A nanobody against a nuclear transport factor 2 family protein

What does the binder cover? It sits on a mostly greasy surface of a nuclear transport factor 2 family protein from Chitinophaga, where helix, strand and loop residues together present methionine and phenylalanine side chains, with polar and charged groups among them. The sequence used may be one domain of the full protein. Structures and outcomes alike are computed: each result below is a predicted change in binding, and none has been measured.

Target sequence: MIRKIGAFTAMCAILAACTTGDRKVNNNEQLAREYFDHFNNRNWEKMTGMYTDTVAFKDPEFGTDVVLQTHQQIIAKYRGMQTMFPDIRDSIVQLYPSGDKHVIVEFVSTGSSGDSIKFTLPICTIFEFRDGKISKDYTYYNMGEGQ
Starting nanobody sequence: QVQLVESGGGLVQAGGSLRLSCAVSGRIYSGRSMGWFRQAPGKEREFVATINWFFGVTLYADSVKGRFTISRDTAKNMVFLQMNSLKIEDTALYYCAVGSAFSMNEDPSPDDYDYWGQGTQVTVSS

A model of the two together, with the target as the first chain:
Amino acid sequence: MIRKIGAFTAMCAILAACTTGDRKVNNNEQLAREYFDHFNNRNWEKMTGMYTDTVAFKDPEFGTDVVLQTHQQIIAKYRGMQTMFPDIRDSIVQLYPSGDKHVIVEFVSTGSSGDSIKFTLPICTIFEFRDGKISKDYTYYNMGEGQ
Amino acid sequence: QVQLVESGGGLVQAGGSLRLSCAVSGRIYSGRSMGWFRQAPGKEREFVATINWFFGVTLYADSVKGRFTISRDTAKNMVFLQMNSLKIEDTALYYCAVGSAFSMNEDPSPDDYDYWGQGTQVTVSS
Repeated sequence: MIRKIGAFTAMCAILAACTTGDRKVNNNEQLAREYFDHFNNRNWEKMTGMYTDTVAFKDPEFGTDVVLQTHQQIIAKYRGMQTMFPDIRDSIVQLYPSGDKHVIVEFVSTGSSGDSIKFTLPICTIFEFRDGKISKDYTYYNMGEGQ
Repeated sequence: QVQLVESGGGLVQAGGSLRLSCAVSGRIYSGRSMGWFRQAPGKEREFVATINWFFGVTLYADSVKGRFTISRDTAKNMVFLQMNSLKIEDTALYYCAVGSAFSMNEDPSPDDYDYWGQGTQVTVSS
């Protein structure tokens, strides 16, 4: 009587589940990299198309609370940023995939306005993905020393 | 939630200078911009200058470039307008305002600003 067949079947199922999980995690990591590519090419409509129709934002610029944003609001935000900093760039330091829904991105944002204003801003963003779209965009940075 | 109080207006001869101040009560989040607008009698409110609160990026109306300087003091929660080489055409009620998130655009409008002070009168005489 062969009861070892059940163990072999469970092993194969475990391997298939791990492979599926790894591909989903890699897909979210690749989507996060695409987001930053769109950002760095100022492709605001393509970048914004990566969000769900309404997305939860957290960012020091909005205060301490989560705010809901539409695509139109997000595009306006980044076009305003480009007006201030035509050379704005977000350089990925490290990506941290977390489970099958989240990617944590450590990056440095840089920009200049005229000859006299320059910034270098370390940022951490947590993306939540739902059905291949960003449903949460939670961003953390120091609002500045000497404020 | 945000309240604005302008001061520093007054009577000045053409060619003179004034410094306007705006005291802000409440929190100004980093993405917001602070602006000065003015309204002469019988005219619509017009843009003068704006400054981004966090980055300090400025924008000026063409009519005041080179003569007016906007600045802010984030520690004191204040915004300033230094007005030099004043002209009779600068006579107006000057308003301080706080813009919505990222209100830095190339054609600033009063509609981009959420909170307003009561204004301070500037009168330029010949």

How does the starting nanobody meet that surface? In its first loop, Tyr29 lies against the target's Phe62 and Gly63. In its second, Asn52 touches Met84, Phe54 reaches Met143 and Gln147, Phe55 covers Met84, Phe85 and Phe119, and Val57 sits among Met84, Phe85, Ser113 and Ile117. In its third, Met104 also meets Met84. This design is the first incumbent, and each step alters whichever design is then the incumbent.

What follows from p.Tyr29Gly/p.Asn52Asp, which replaces the binder's contacts with Phe62 and Gly63 on one side and Met84 on the other? The pair is predicted to destabilize the complex, so the starting design remains the incumbent. Neither new residue is placed reliably by the model. Glycine has no side chain to cover Phe62, and a charged aspartate is a poor match for Met84, which may be why; the two effects can't be separated.

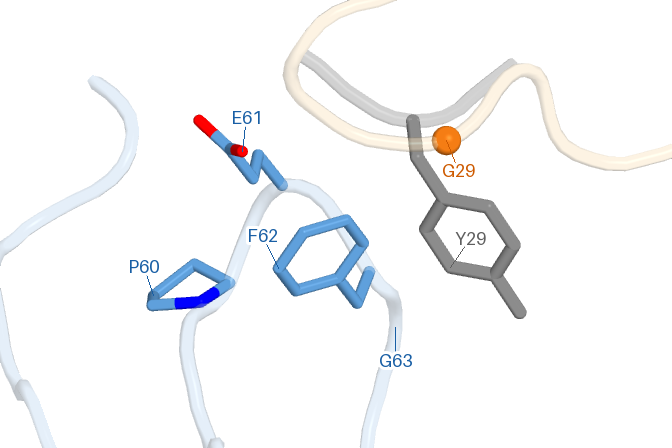
Close-up of p.Tyr29Gly laid onto the earlier design's pose, with the old side chain in gray, the new residue in orange and the target's Pro60, Glu61, Phe62 and Gly63 in blue. The close-ups each come from a single predicted structure, whose polar contacts are dashed; the description keeps to bonds found in a majority of the models.

What does p.Asn52His/p.Met104Phe do, given that both old residues rest on the target's Met84? This pair is predicted to stabilize the complex and becomes the incumbent. His52 and Phe104 both still meet Met84, while elsewhere in the third loop Ala101 now touches Phe62 and Phe102 touches Gln73. Two aromatic rings may cover the greasy methionine better, though the gain belongs to the pair and not to either mutation alone.

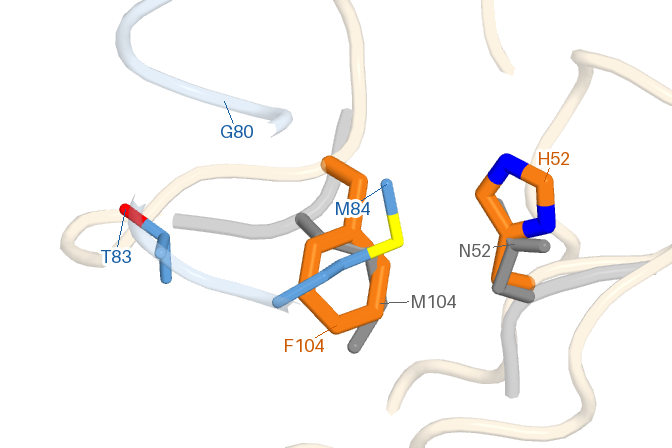
Close-up of p.Asn52His/p.Met104Phe, with the target's Gly80, Thr83 and Met84.

Can position 57 take a larger side chain? The mutation is p.Val57Phe, and the valine it replaces touches Met84, Phe85, Ser113 and Ile117. The change is predicted to destabilize the complex strongly, and the incumbent stays. The model gives no dependable position for Phe57, so its contacts can't be read. Phenylalanine is much bulkier than valine, and the likely problem is size, since both are greasy.

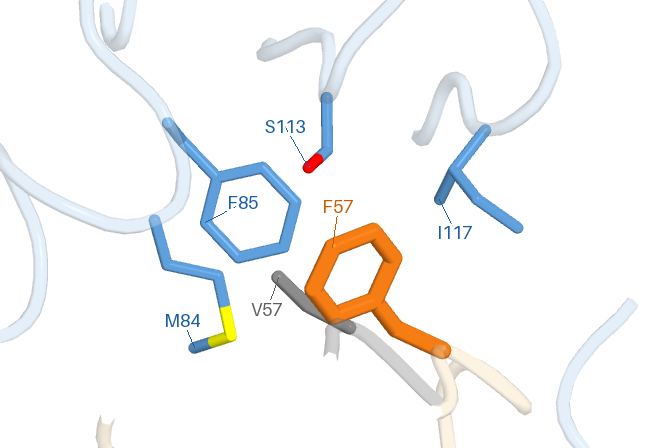
Close-up of p.Val57Phe, with the target's Met84, Phe85, Ser113 and Ile117.

Does Phe55 need its ring, or would another greasy side chain serve? The mutation p.Phe55Leu tests this where the binder covers Met84, Phe85 and Phe119. It is predicted to destabilize the complex by a large margin, and the incumbent is kept. Leu55 has no trustworthy placement. Because leucine is also hydrophobic, the loss probably reflects the missing size and aromatic character of phenylalanine.

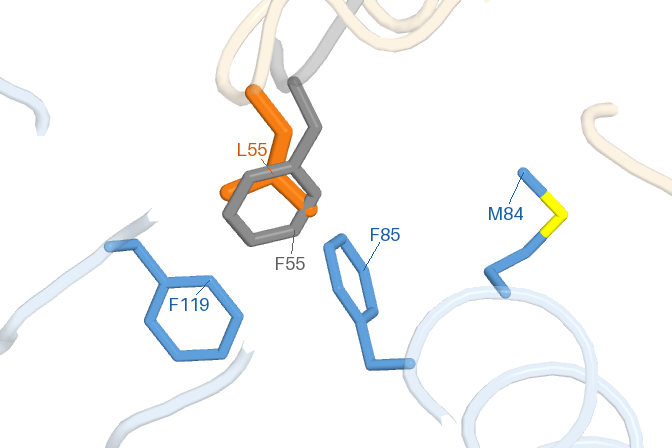
Close-up of p.Phe55Leu, with the target's Met84, Phe85 and Phe119.

What if the ring at position 102 gives way to a flexible chain, by p.Phe102Met? In the incumbent, Phe102 touches Phe62, Gln73 and Lys77. The mutation is predicted to leave the complex about as stable as before, so it isn't carried forward. Met102 keeps only Gln73. Losing two contacts at no clear cost suggests that the phenylalanine's contacts here contribute little, although the contact list alone doesn't explain why.

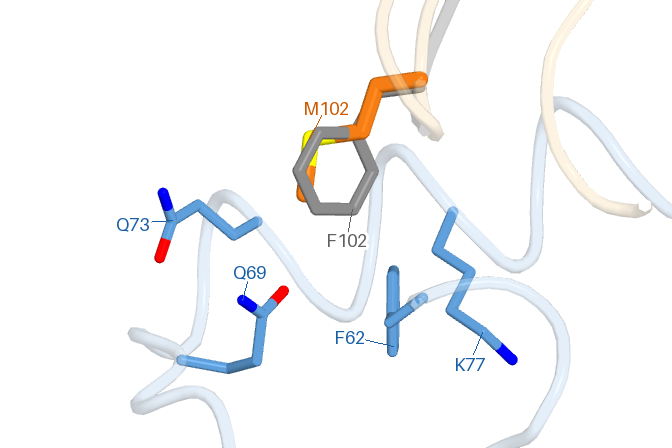
Close-up of p.Phe102Met, with the target's Phe62, Gln69, Gln73 and Lys77.

And if the same residue becomes a polar ring, by p.Phe102His? The starting point is again Phe102 against Phe62, Gln73 and Lys77. This mutation is predicted to stabilize the complex, and it joins His52 and Phe104 in the incumbent. His102 touches Gln73, Ala76 and Lys77. Elsewhere, Tyr29 meets Phe62, Phe55 adds Met81 and Phe104 adds Thr83. Histidine is more polar than phenylalanine, which may suit the polar neighbors Gln73 and Lys77.

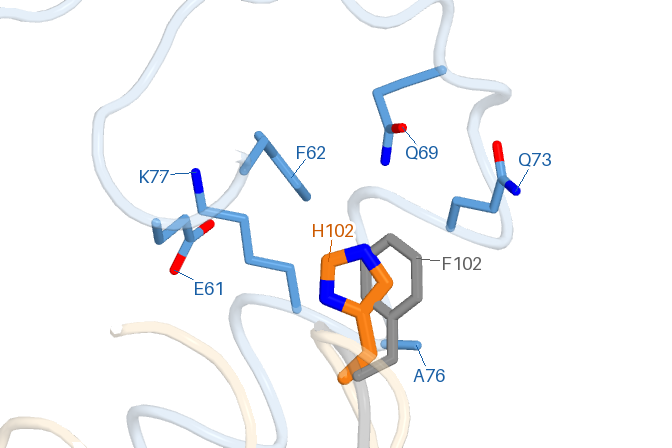
Close-up of p.Phe102His, with the target's Glu61, Phe62, Gln69, Gln73, Ala76 and Lys77.

How much rests on the two neighboring phenylalanines of the second loop? The step is p.Phe54Ser/p.Phe55Ser. Phe54 touches Met143 and Gln147, and Phe55 touches Met81, Met84, Phe85 and Phe119. The double mutation is predicted to destabilize the complex severely, leaving the incumbent in place. Ser54 holds no lasting contact, and Ser55 only grazes Met84, Phe85 and Ile117. Tyr29 also loses Phe62, and His102 loses Ala76. Small, polar serines probably can't cover so greasy a surface, but the step doesn't divide the loss between them.

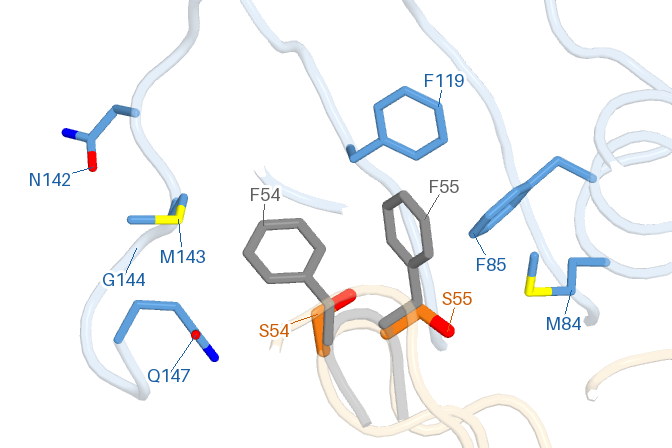
Close-up of p.Phe54Ser/p.Phe55Ser, with the target's Met84, Phe85, Phe119, Asn142, Met143, Gly144 and Gln147.

What happens around Met84 with p.His52Asn/p.Phe104Ala? His52 touches Met84, and Phe104 touches both Thr83 and Met84. Together the mutations are predicted to destabilize the complex by a wide margin, so the incumbent holds. Neither new side chain is confidently placed. Alanine is far smaller than phenylalanine and likely covers less of Met84, but the asparagine changes at the same time and the shares remain unknown.

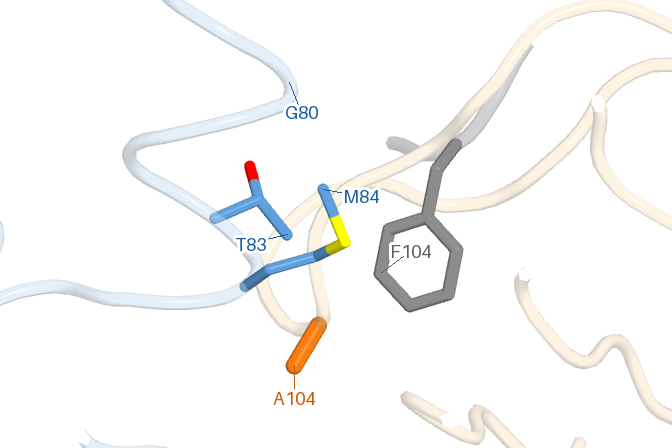
Close-up of p.Phe104Ala laid onto the earlier design's pose, with the target's Gly80, Thr83 and Met84.

Is there anything to gain from a bigger residue at position 101, where the small Ala101 touches Phe62? With p.Ala101Tyr, the complex is predicted to be neither stabilized nor destabilized to any clear degree, and the incumbent stays as it is. Tyr101 still touches Phe62 and reaches no further target residue. The added bulk seems to bring no new partner, which would fit the flat result.

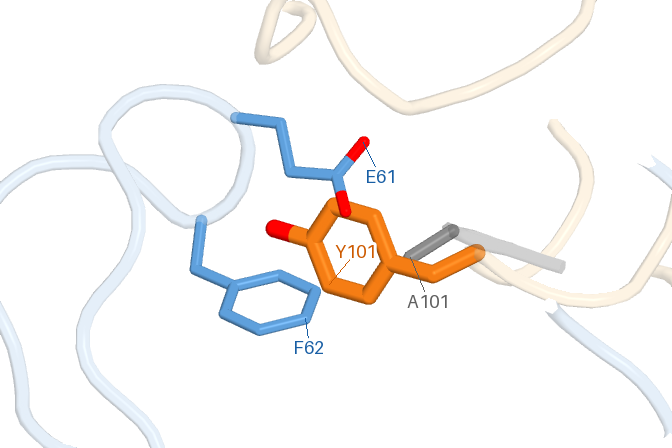
Close-up of p.Ala101Tyr, with the target's Glu61 and Phe62.

Would a larger ring serve at position 52? Here p.His52Tyr acts alone on the residue that touches Met84. It is predicted to destabilize the complex strongly, and His52 is retained. The model can't settle where Tyr52 goes. Tyrosine is bulkier than histidine, so crowding is a plausible cause, though no contacts are available to confirm it.

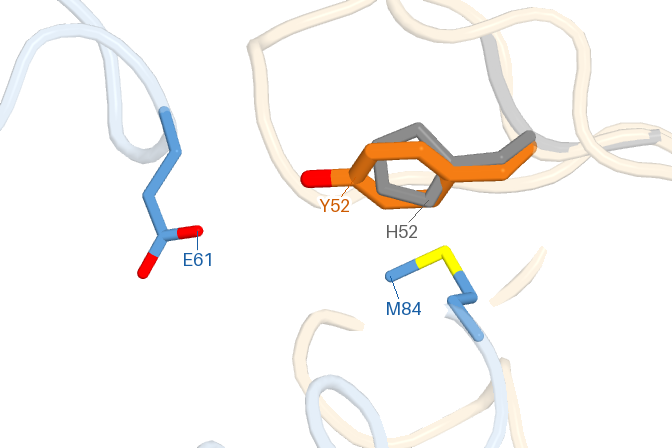
Close-up of p.His52Tyr laid onto the earlier design's pose, with the target's Glu61 and Met84.

What does a greasy side chain do at position 30, by p.Ser30Leu? Ser30 makes only slight contact with Pro60, Glu61 and Met143. The mutation is predicted to leave the complex's stability essentially unchanged, and the incumbent isn't replaced. Leu30 lies against Met143, a natural greasy match, while Ala101 loses Phe62. The gain and the loss may roughly cancel.

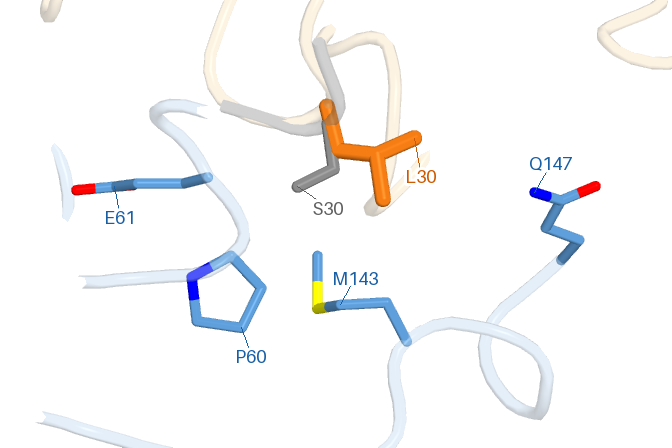
Close-up of p.Ser30Leu, with the target's Pro60, Glu61, Met143 and Gln147.

How does the interface respond to p.Val57Ile/p.His102Phe? Val57 touches Met84, Phe85, Ser113 and Ile117, while His102 touches Gln73, Ala76 and Lys77. The pair is predicted to destabilize the complex greatly, and the incumbent survives. Ile57 keeps all four of its predecessor's contacts, but Phe102 moves to Met81 and the whole pose shifts. Phe55 gains Met143 but gives up Met81, Tyr29 loses Phe62, and a backbone-to-backbone hydrogen bond between Gly31 and Glu61 disappears. Phe102 lacks histidine's polarity, which may contribute, but Ile57 is not tested alone and its share stays open.

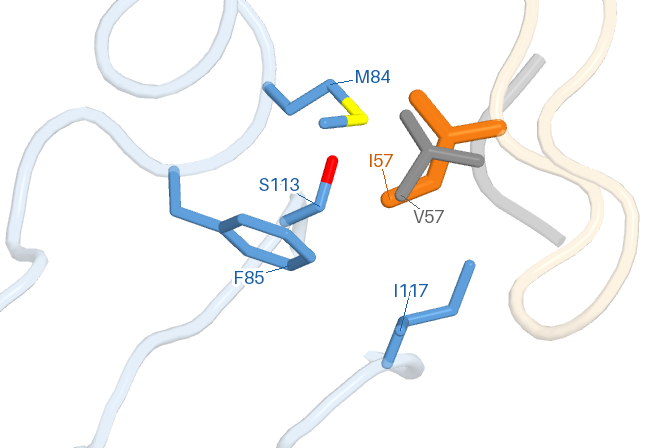
Close-up of p.Val57Ile, with the target's Met84, Phe85, Ser113 and Ile117.

What of p.His52Tyr/p.Ala101Glu, altering the contacts with Met84 and Phe62 at once? This combination is predicted to destabilize the complex by a large amount, and the incumbent is unchanged. Neither Tyr52 nor Glu101 has a reliable position. Tyr52 alone already brings a large predicted loss in this same design, so it could account for the result; what Glu101 adds can't be told.

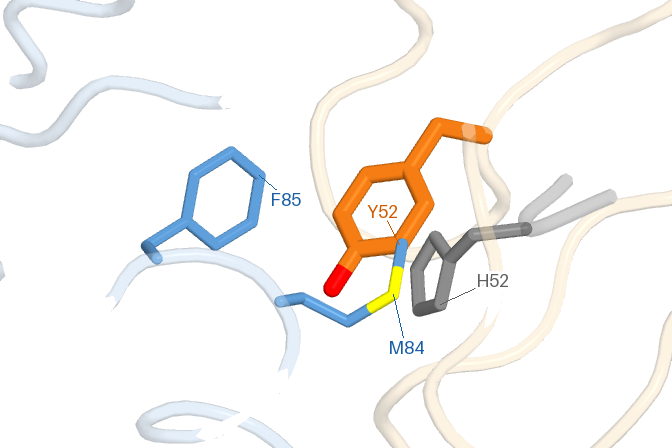
Close-up of p.His52Tyr, with the target's Met84 and Phe85.

Can a residue without a lasting target contact still matter? The mutation is p.Thr58Pro, at the edge of the second loop's contacts. It is predicted to stabilize the complex, and Pro58 enters the incumbent. The new residue makes only light contact with Ile117. Proline is less polar than threonine, which may suit that isoleucine, but so faint a touch leaves most of the gain unexplained.

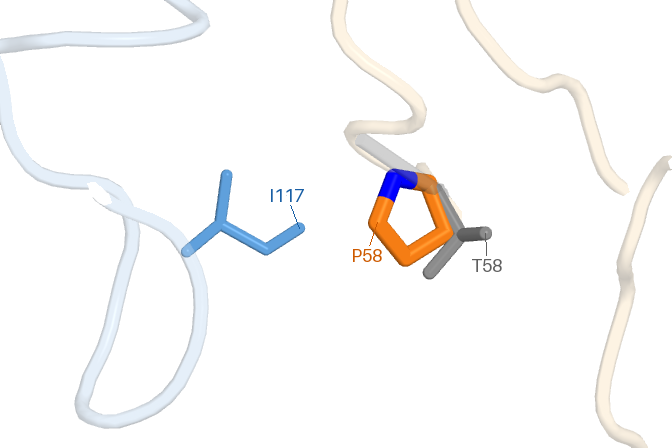
Close-up of p.Thr58Pro, with the target's Ile117.

What does a side chain do where there is none, by p.Gly31Ile? Gly31 lightly touches Glu61. The mutation is predicted to destabilize the complex severely, so glycine stays in the incumbent. Ile31 finds no lasting contact of its own. Arg32 forms a salt bridge with Glu61, His52 a hydrogen bond to Glu61, and His102 touches Gln73, yet Tyr29 loses Phe62 and Gly63, and His102 loses Phe62. The bulk of isoleucine probably disturbs the first loop, and the new polar contacts don't make up for it.

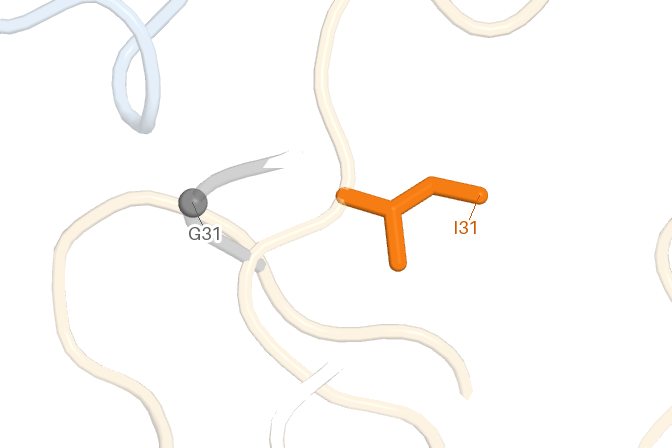
Close-up of p.Gly31Ile, with the old binder laid onto the new pose and no target residue close enough to be drawn.

How does p.Val57Phe fare when tried again, now that His102 and Pro58 are present? Val57 still touches Met84, Phe85, Ser113 and Ile117. Once more the mutation is predicted to destabilize the complex strongly, and valine is kept. This time Phe57 is placed, touching Met84, Ser113 and Ile117 but not Phe85. The side chain of Ser30 gains hydrogen bonds to Tyr141 and to the backbone of Glu61, and also meets Met143, while Phe104 loses Thr83. Excess size remains the likeliest reason.

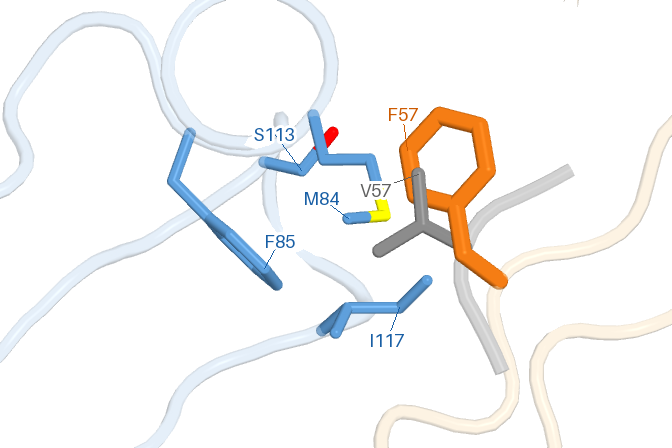
Close-up of p.Val57Phe in the later design, with the target's Met84, Phe85, Ser113 and Ile117.

Which design stands at the end? It is the one carrying p.Asn52His/p.Thr58Pro/p.Phe102His/p.Met104Phe, predicted to form a far more stable complex than the starting nanobody, with moderate confidence in the modelled interface. There, His102 touches Phe62 and Lys77 and hydrogen-bonds to Gln69, Phe104 covers Thr83 and Met84, and Glu106 also meets Thr83.

Final nanobody sequence: QVQLVESGGGLVQAGGSLRLSCAVSGRIYSGRSMGWFRQAPGKEREFVATIHWFFGVPLYADSVKGRFTISRDTAKNMVFLQMNSLKIEDTALYYCAVGSAHSFNEDPSPDDYDYWGQGTQVTVSS

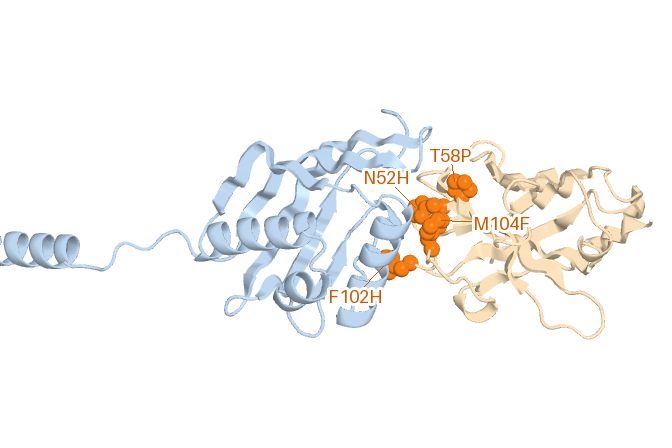
The whole final complex, with the target in pale blue, the binder in pale orange and the side chains that differ from the start as orange spheres.

What, then, does this target want from a binder? The predictions favor a greasy, well-fitted second loop. Position 55 should keep phenylalanine, since even leucine brings a large predicted loss. Position 57 favors valine: phenylalanine fails there in two different designs, and isoleucine is unresolved. Phe54 is worth keeping, though it is tested only together with Phe55.

Around Met84, the predictions favor histidine at 52 with phenylalanine at 104, a pair whose separate merits are unknown; tyrosine at 52 is to be avoided. Position 102 favors histidine over phenylalanine, near the polar Gln69, Gln73 and Lys77, while methionine does no better than phenylalanine. Proline at 58 is favored for reasons the contacts hardly show.

In the first loop, glycine at 31 should stay free of isoleucine's bulk, and Tyr29 looks useful against Phe62, although its removal is tested only alongside Asp52. Positions 30 and 101 look more forgiving: leucine and tyrosine, respectively, change little there. Above all, extra bulk or extra contacts are no guarantee of a better predicted complex; fit to the greasy surface around Met84 counts for more.